# Designing a minibinder against dihydroneopterin aldolase

A phenylalanine sits on a loop of 7,8-dihydroneopterin aldolase from Rhodobacterales, offering its ring to a binder. Near it lie a hydrophobic stretch of strand and several charged side chains. Every structure and outcome here is predicted by a model, and none is measured.

The target: MLEQIYVKDYVCDAEIGVFESEYGLNQRLMFNITLDVDYSNVIRSDNLSDVLSYEIIIEAINKYLSEKRLNLLETLADNICNYCLLKREVKMIDIRIEKLDRINGSLGVRLVRRRE

The 67-residue starting binder: RNYGFSDEDVDELVDLIAEAYEERGVLDSVLALSVLMAFDPDALKHFKDDVEYYAFMSGLRDRVENN

The two are predicted to dock like this:
Amino acid sequence: MLEQIYVKDYVCDAEIGVFESEYGLNQRLMFNITLDVDYSNVIRSDNLSDVLSYEIIIEAINKYLSEKRLNLLETLADNICNYCLLKREVKMIDIRIEKLDRINGSLGVRLVRRRE
Amino acid sequence: RNYGFSDEDVDELVDLIAEAYEERGVLDSVLALSVLMAFDPDALKHFKDDVEYYAFMSGLRDRVENN
Repeated sequence: MLEQIYVKDYVCDAEIGVFESEYGLNQRLMFNITLDVDYSNVIRSDNLSDVLSYEIIIEAINKYLSEKRLNLLETLADNICNYCLLKREVKMIDIRIEKLDRINGSLGVRLVRRRE
Repeated sequence: RNYGFSDEDVDELVDLIAEAYEERGVLDSVLALSVLMAFDPDALKHFKDDVEYYAFMSGLRDRVENN
């Protein structure tokens, strides 16, 4: 039994980027992240402590933005994907991370990862 | 615009990224970057800034998706 949990249009300030024009600048990053979660164990156990919530997504974002300055959005996205996939209930993650301050529009990365 | 990559280089990159996507079954920006870095370890030096870099990568992705 698969359900989706997600974070939509979540904006954070972050210092990130490999290019010299980005050094010392905070940029707005927008996150759009969806998880497919298998709640079969929760249904079987009837245990609310087994319920995975969108908070794991926020936790992952905050963890990897706070540890150190990163050079690449790809690294940030990969780190978040790996963190969420540590939970066995997570079967798929779809993540889009966009820089909002570089162009009239946005630019960024997207990863889709599946367990297996 | 190819930012110092020849038309032949771009065609090869598109093919390599397409092959990698077919093998994994998902579209993945980390995979595309890993292909680029294996193709040219100094690839990021072709770009003045992140705008040029993401424009190039977006162009590669568009070609992969529309082939």

That phenylalanine is the target's F19, met by binder residues F47, D50 and Y53. The binder's helix 3 also reaches target strand residues L107 to V109, while helix 2 lies against the target's E74 and L111. Each round makes substitutions in the working design, the best so far, and is compared with it.

Round 1. F47N + D49N + R61E comes out behind in the prediction. Binder loop residue F47 gives up the ring that lay against the target's F19, and D49 loses its charge. On helix 3, R61E removes a positive charge near the target's R110, which looks helpful on paper. But the model cannot place this variant reliably, so the three effects stay entangled.

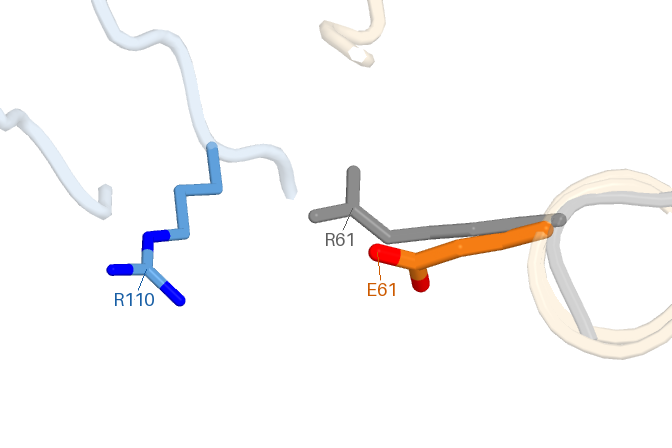
R61E near target R110, overlaid on the earlier pose, with the old side chain gray, the new one orange and target residues blue. Here and below, any dashes link polar atoms that lie close in one sampled model; only those that persist from model to model count as bonds in the text.

Round 2. V26I + Y53E is less likely to bind, by the model, and has no dependable pose. Loop residue V26, which touched the target's V112, grows only a little. Y53 rested on the target's F19 and hydrogen-bonded to its E74, so a glutamate here plausibly replaces both contacts with repulsion.

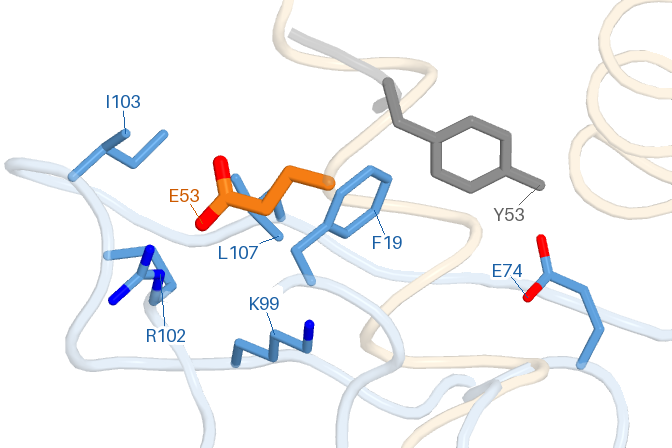
Y53E overlaid on the earlier pose, near target F19, E74 and K99.

Round 3. The calculation disfavors D28Y + D50M + V51D. The binder loses the charges behind its salt bridges, from D28 to the target's R113 and from D50 to its K99 and R102. It also puts an acid where V51 met the target's hydrophobic I103. Any of these could explain why no clear binding mode emerges.

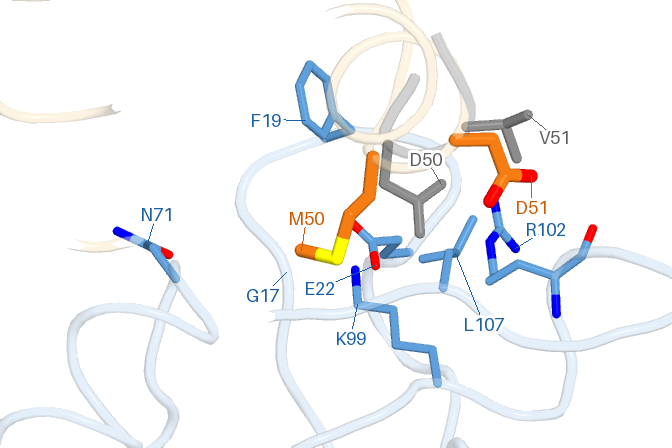
D50M + V51D overlaid on the earlier pose, near target F19, E22, K99 and R102.

Round 4. D28A + D49A also falls behind in the prediction, with its placement uncertain. Both binder loop acids become methyl groups. D49 only grazed the target, so the lost pairing of D28 with the target's R113 is the more obvious suspect, though neither substitution is tested alone.

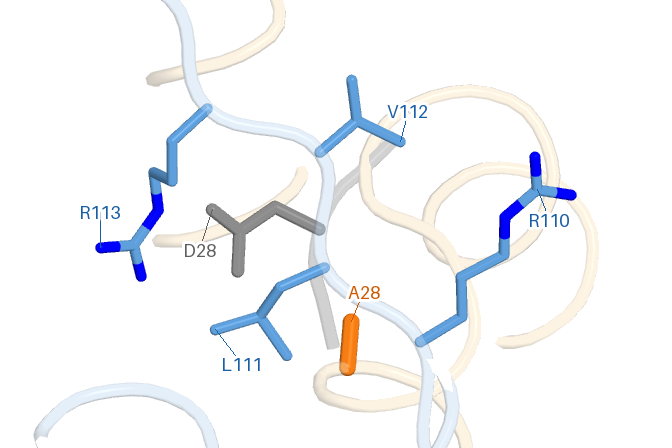
D28A overlaid on the earlier pose, beside target R110 to R113.

Round 5. L27K + S29R + D49E is disfavored by the calculation, which finds no convincing pose. Loop residues L27 and D49 were marginal contacts. S29, on helix 2, sat against the target's V109 and hydrogen-bonded to the backbone of its R110, an approach that may be too close for arginine.

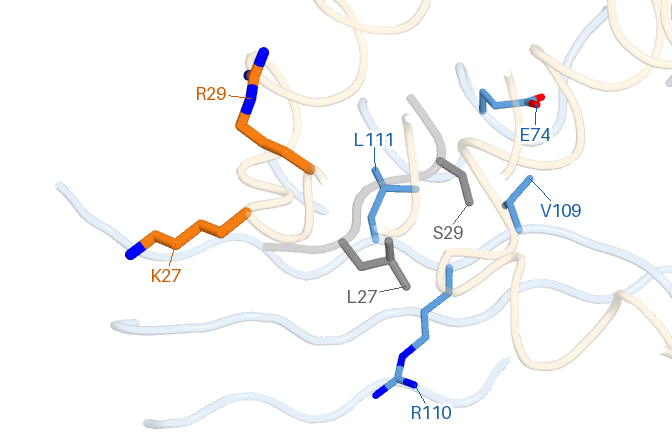
S29R + L27K overlaid on the earlier pose, near target E74, V109, R110 and L111.

Round 6. D50N comes out about level in the prediction. The aspartate formed salt bridges with the target's K99 and R102 but sat near its negative E22. Neutral asparagine hydrogen-bonds to both E22 and K99 and reaches L107. Elsewhere, binder S29 loses its bonds to target R110, and V51 leaves target I103. Gains and losses seem to cancel, and the starting binder remains the working design.

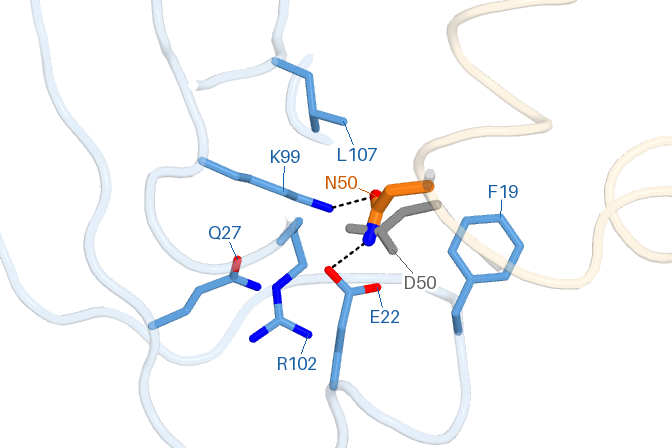
D50N among target F19, E22, K99, R102 and L107.

Round 7. V30H + L44F comes out ahead in the prediction and becomes the working design. On helix 2, histidine keeps valine's contacts with the target's E74 and L111 and adds D78, offering a polar ring to an acidic patch. Loop residue 44, which hardly reached the target as leucine, now settles against its V18, F19 and L72. Either gain could be responsible.

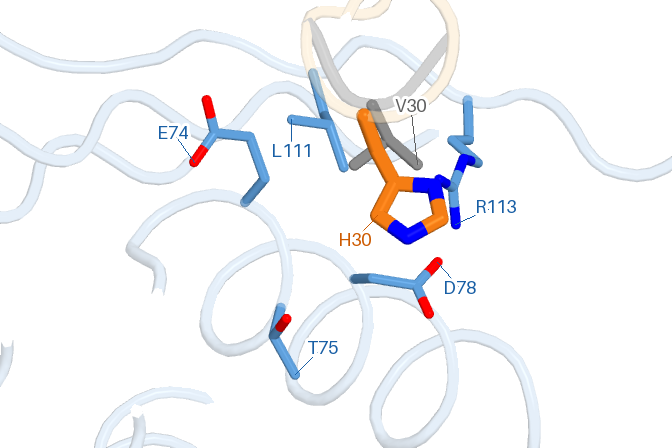
V30H beside target E74, T75, D78 and L111.

Round 8. With F47A, the binder is less likely to bind, by the model. Alanine still touches the target's F19, but a methyl group presumably covers much less of it than a ring does. Binder Y54 also shifts, gaining a hydrogen bond to the backbone of target L73 and losing contact with G108. F47 stays.

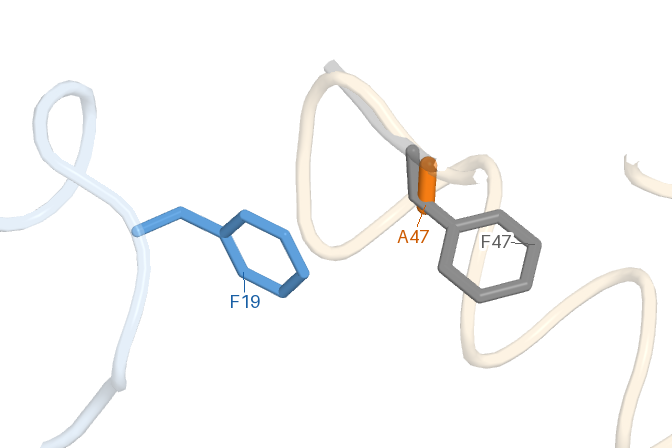
F47A next to target F19.

Round 9. The calculation favors L33A + H46Y + D50N, and all three carry forward. The smaller A33 still meets the target's E74, loop residue 46 has no lasting target contact before or after, and N50 again hydrogen-bonds to the target's E22 and K99. Meanwhile, binder V26 leaves target V112, and backbone bonds from L27 to V112 and from S29 to R110 disappear. Since D50N alone was neutral in round 6, the gain may come from its companions or from the new background.

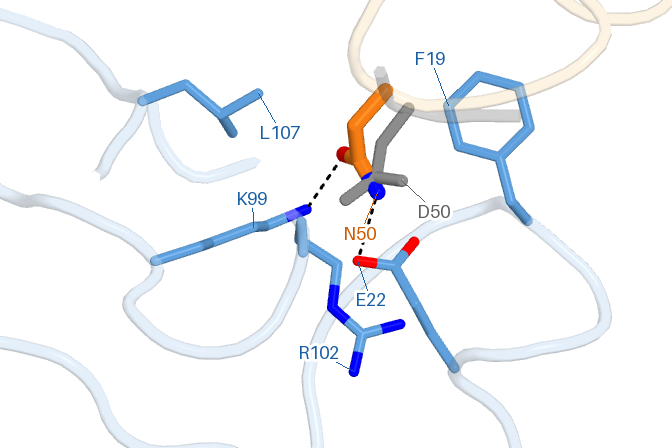
D50N with target F19, E22, K99, R102 and L107.

Round 10. A33D + N50T lands far behind in the prediction, without a trustworthy pose. Aspartate at binder position 33 would face the target's negative E74. Threonine at 50 is branched and lacks the amide that linked the target's E22 and K99. Both are plausible costs.

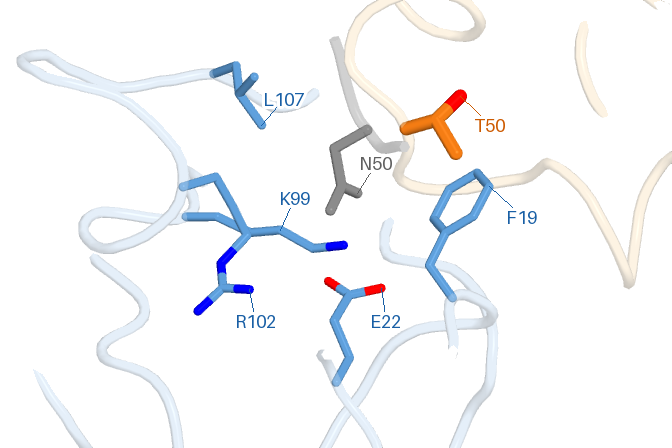
N50T overlaid on the earlier pose, near target F19, E22, K99 and R102.

Round 11. S29G + D49E is much less likely to bind, by the model, which again cannot settle on a placement. Glycine removes the side chain that touched the target's V109 and may loosen helix 2. D49 only brushed the target's F19, yet every variant altering it has lost ground, so it cannot be assumed harmless to change.

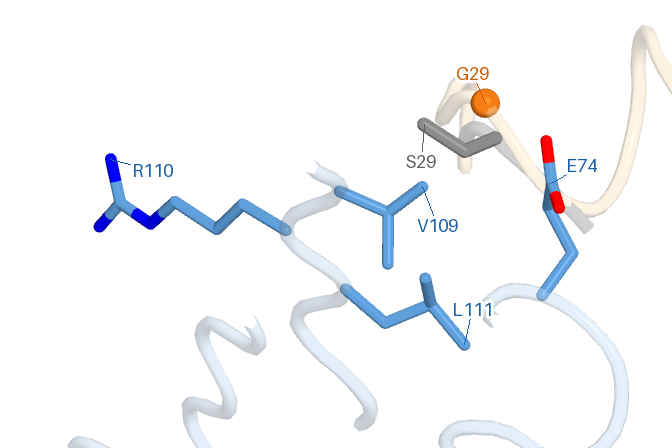
S29G overlaid on the earlier pose, near target V109, R110 and L111.

Round 12. Y53K + Y54M is strongly disfavored by the calculation and yields no reliable pose. Helix 3 loses two rings at once: Y53 from the target's F19 and E74, and Y54 from its L107, G108 and V109. Lysine could in principle pair with E74, but flexible chains probably replace these broad, rigid surfaces poorly.

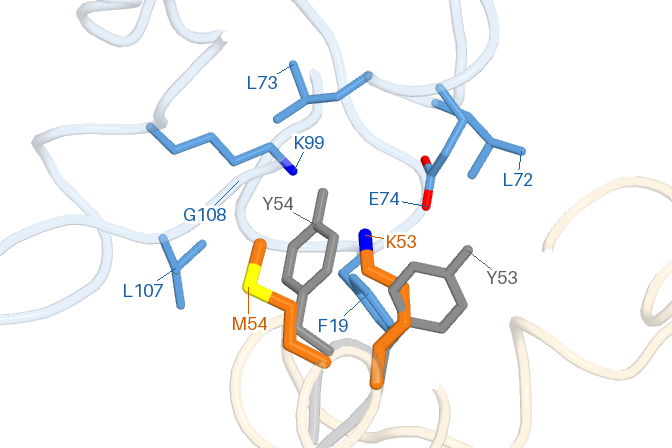
Y53K + Y54M overlaid on the earlier pose, near target F19, E74, L107 and G108.

Round 13. M37V + N67Q is more likely to bind, by the model, and joins the working design. Neither position, one on helix 2 and one at the binder's C-terminus, holds a consistent target contact before or after. The interface contacts do not explain this gain.

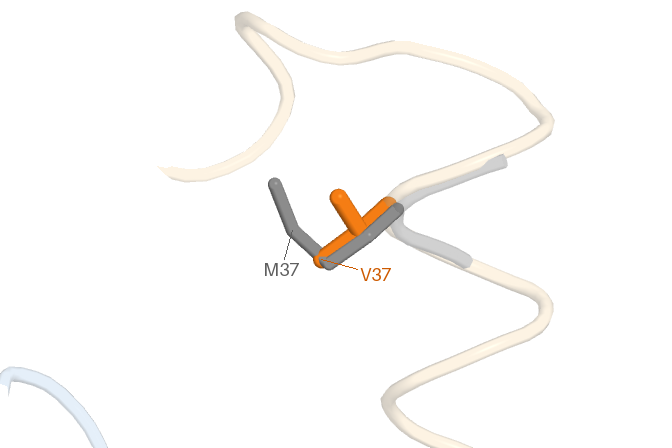
M37V, with no target residue close enough to draw.

Round 14. H30V + N50E comes out far behind in the prediction. Valine at binder position 30 still meets the target's E74 and D78 and regains L111, though it offers the acids no polar group. Glutamate at 50 restores salt bridges to the target's K99 and R102, but loses the hydrogen bond to E22 and puts a like charge beside it. The blame cannot be divided, but extra salt bridges clearly do not guarantee a better prediction.

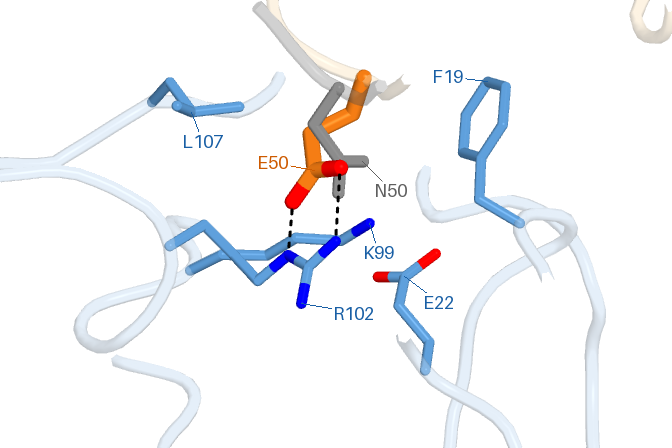
N50E among target F19, E22, K99, R102 and L107.

Round 15. The calculation heavily disfavors Y54W. Tyrosine lay along the target's L107, G108 and V109, whereas tryptophan retains only L107. With no side chain, G108 lets a ring come close to the strand, and the larger indole apparently does not fit that space.

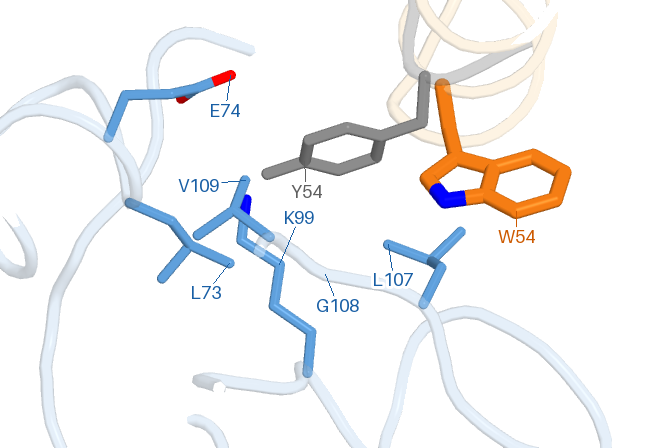
Y54W beside target L73, E74, L107, G108 and V109.

Round 16. A33V leaves the prediction essentially unchanged. Valine keeps the contact with the target's E74 and adds one with L72, for no evident benefit. This helix 2 position seems to accept either small nonpolar side chain, and the working design keeps alanine.

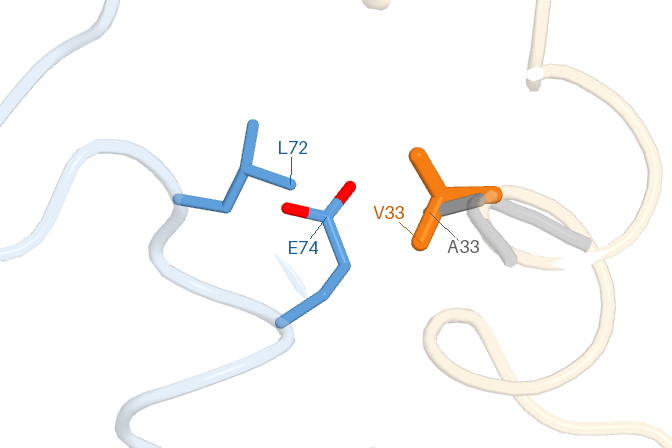
A33V near target L72 and E74.

Round 17. A32I comes out ahead in the prediction and is kept. This helix 2 residue makes no persistent target contact as alanine or isoleucine. Better packing within the binder is possible, but the interface offers no explanation.

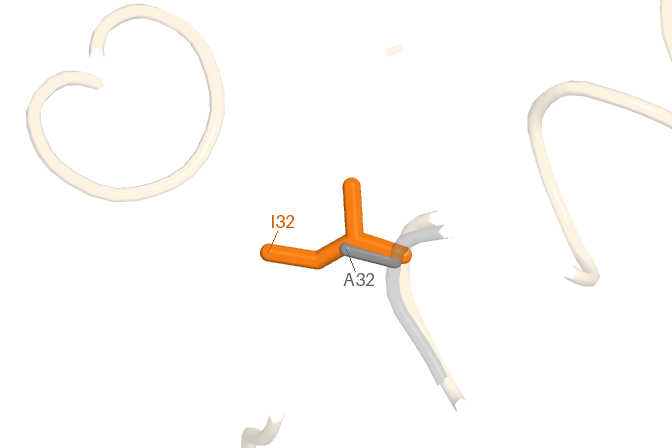
A32I, with no target residue near enough to be shown.

The best design is the one from round 17, carrying V30H + A32I + L33A + M37V + L44F + H46Y + D50N + N67Q. By the model, it is far more likely to bind than the starting binder, and its interface is predicted with confidence.

The final sequence: RNYGFSDEDVDELVDLIAEAYEERGVLDSHLIASVLVAFDPDAFKYFKDNVEYYAFMSGLRDRVENQ

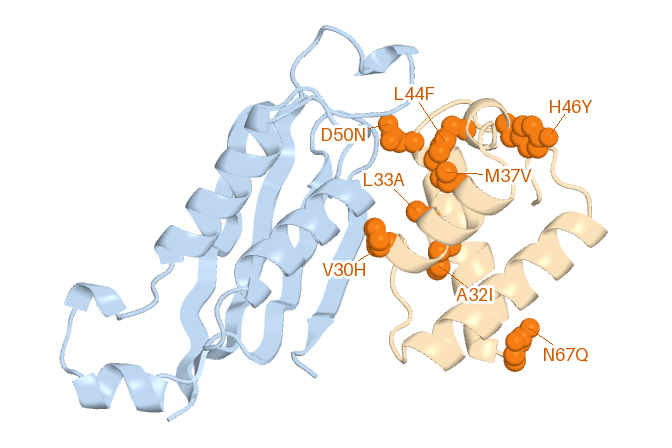
The final complex, with the target pale blue, the binder pale orange and side chains that differ from the start as orange spheres.

For this target, the predictions favor aromatic side chains on the F19 loop and the neighboring strand. Binder F44 covers the target's V18 and L72, F47 and Y53 meet its F19, Y53 hydrogen-bonds to its E74, and Y54 lies along L107 to V109. Single substitutions give the firmest evidence: position 47 prefers phenylalanine to alanine, and 54 prefers tyrosine to the bulkier tryptophan.

The favored polar arrangement, supported less directly, has binder N50 between the target's E22 and K99, H30 against its E74 and D78, and D28 paired with its R113. Serine at 29 and a small nonpolar residue at 33 complete the helix 2 face. The predictions argue against acids at 33 or 53 facing the target's E74, glutamate or threonine at 50, arginine or glycine at 29, and changes to D49, although each was tried only alongside other substitutions. They also reward some changes without direct target contact, notably isoleucine at 32.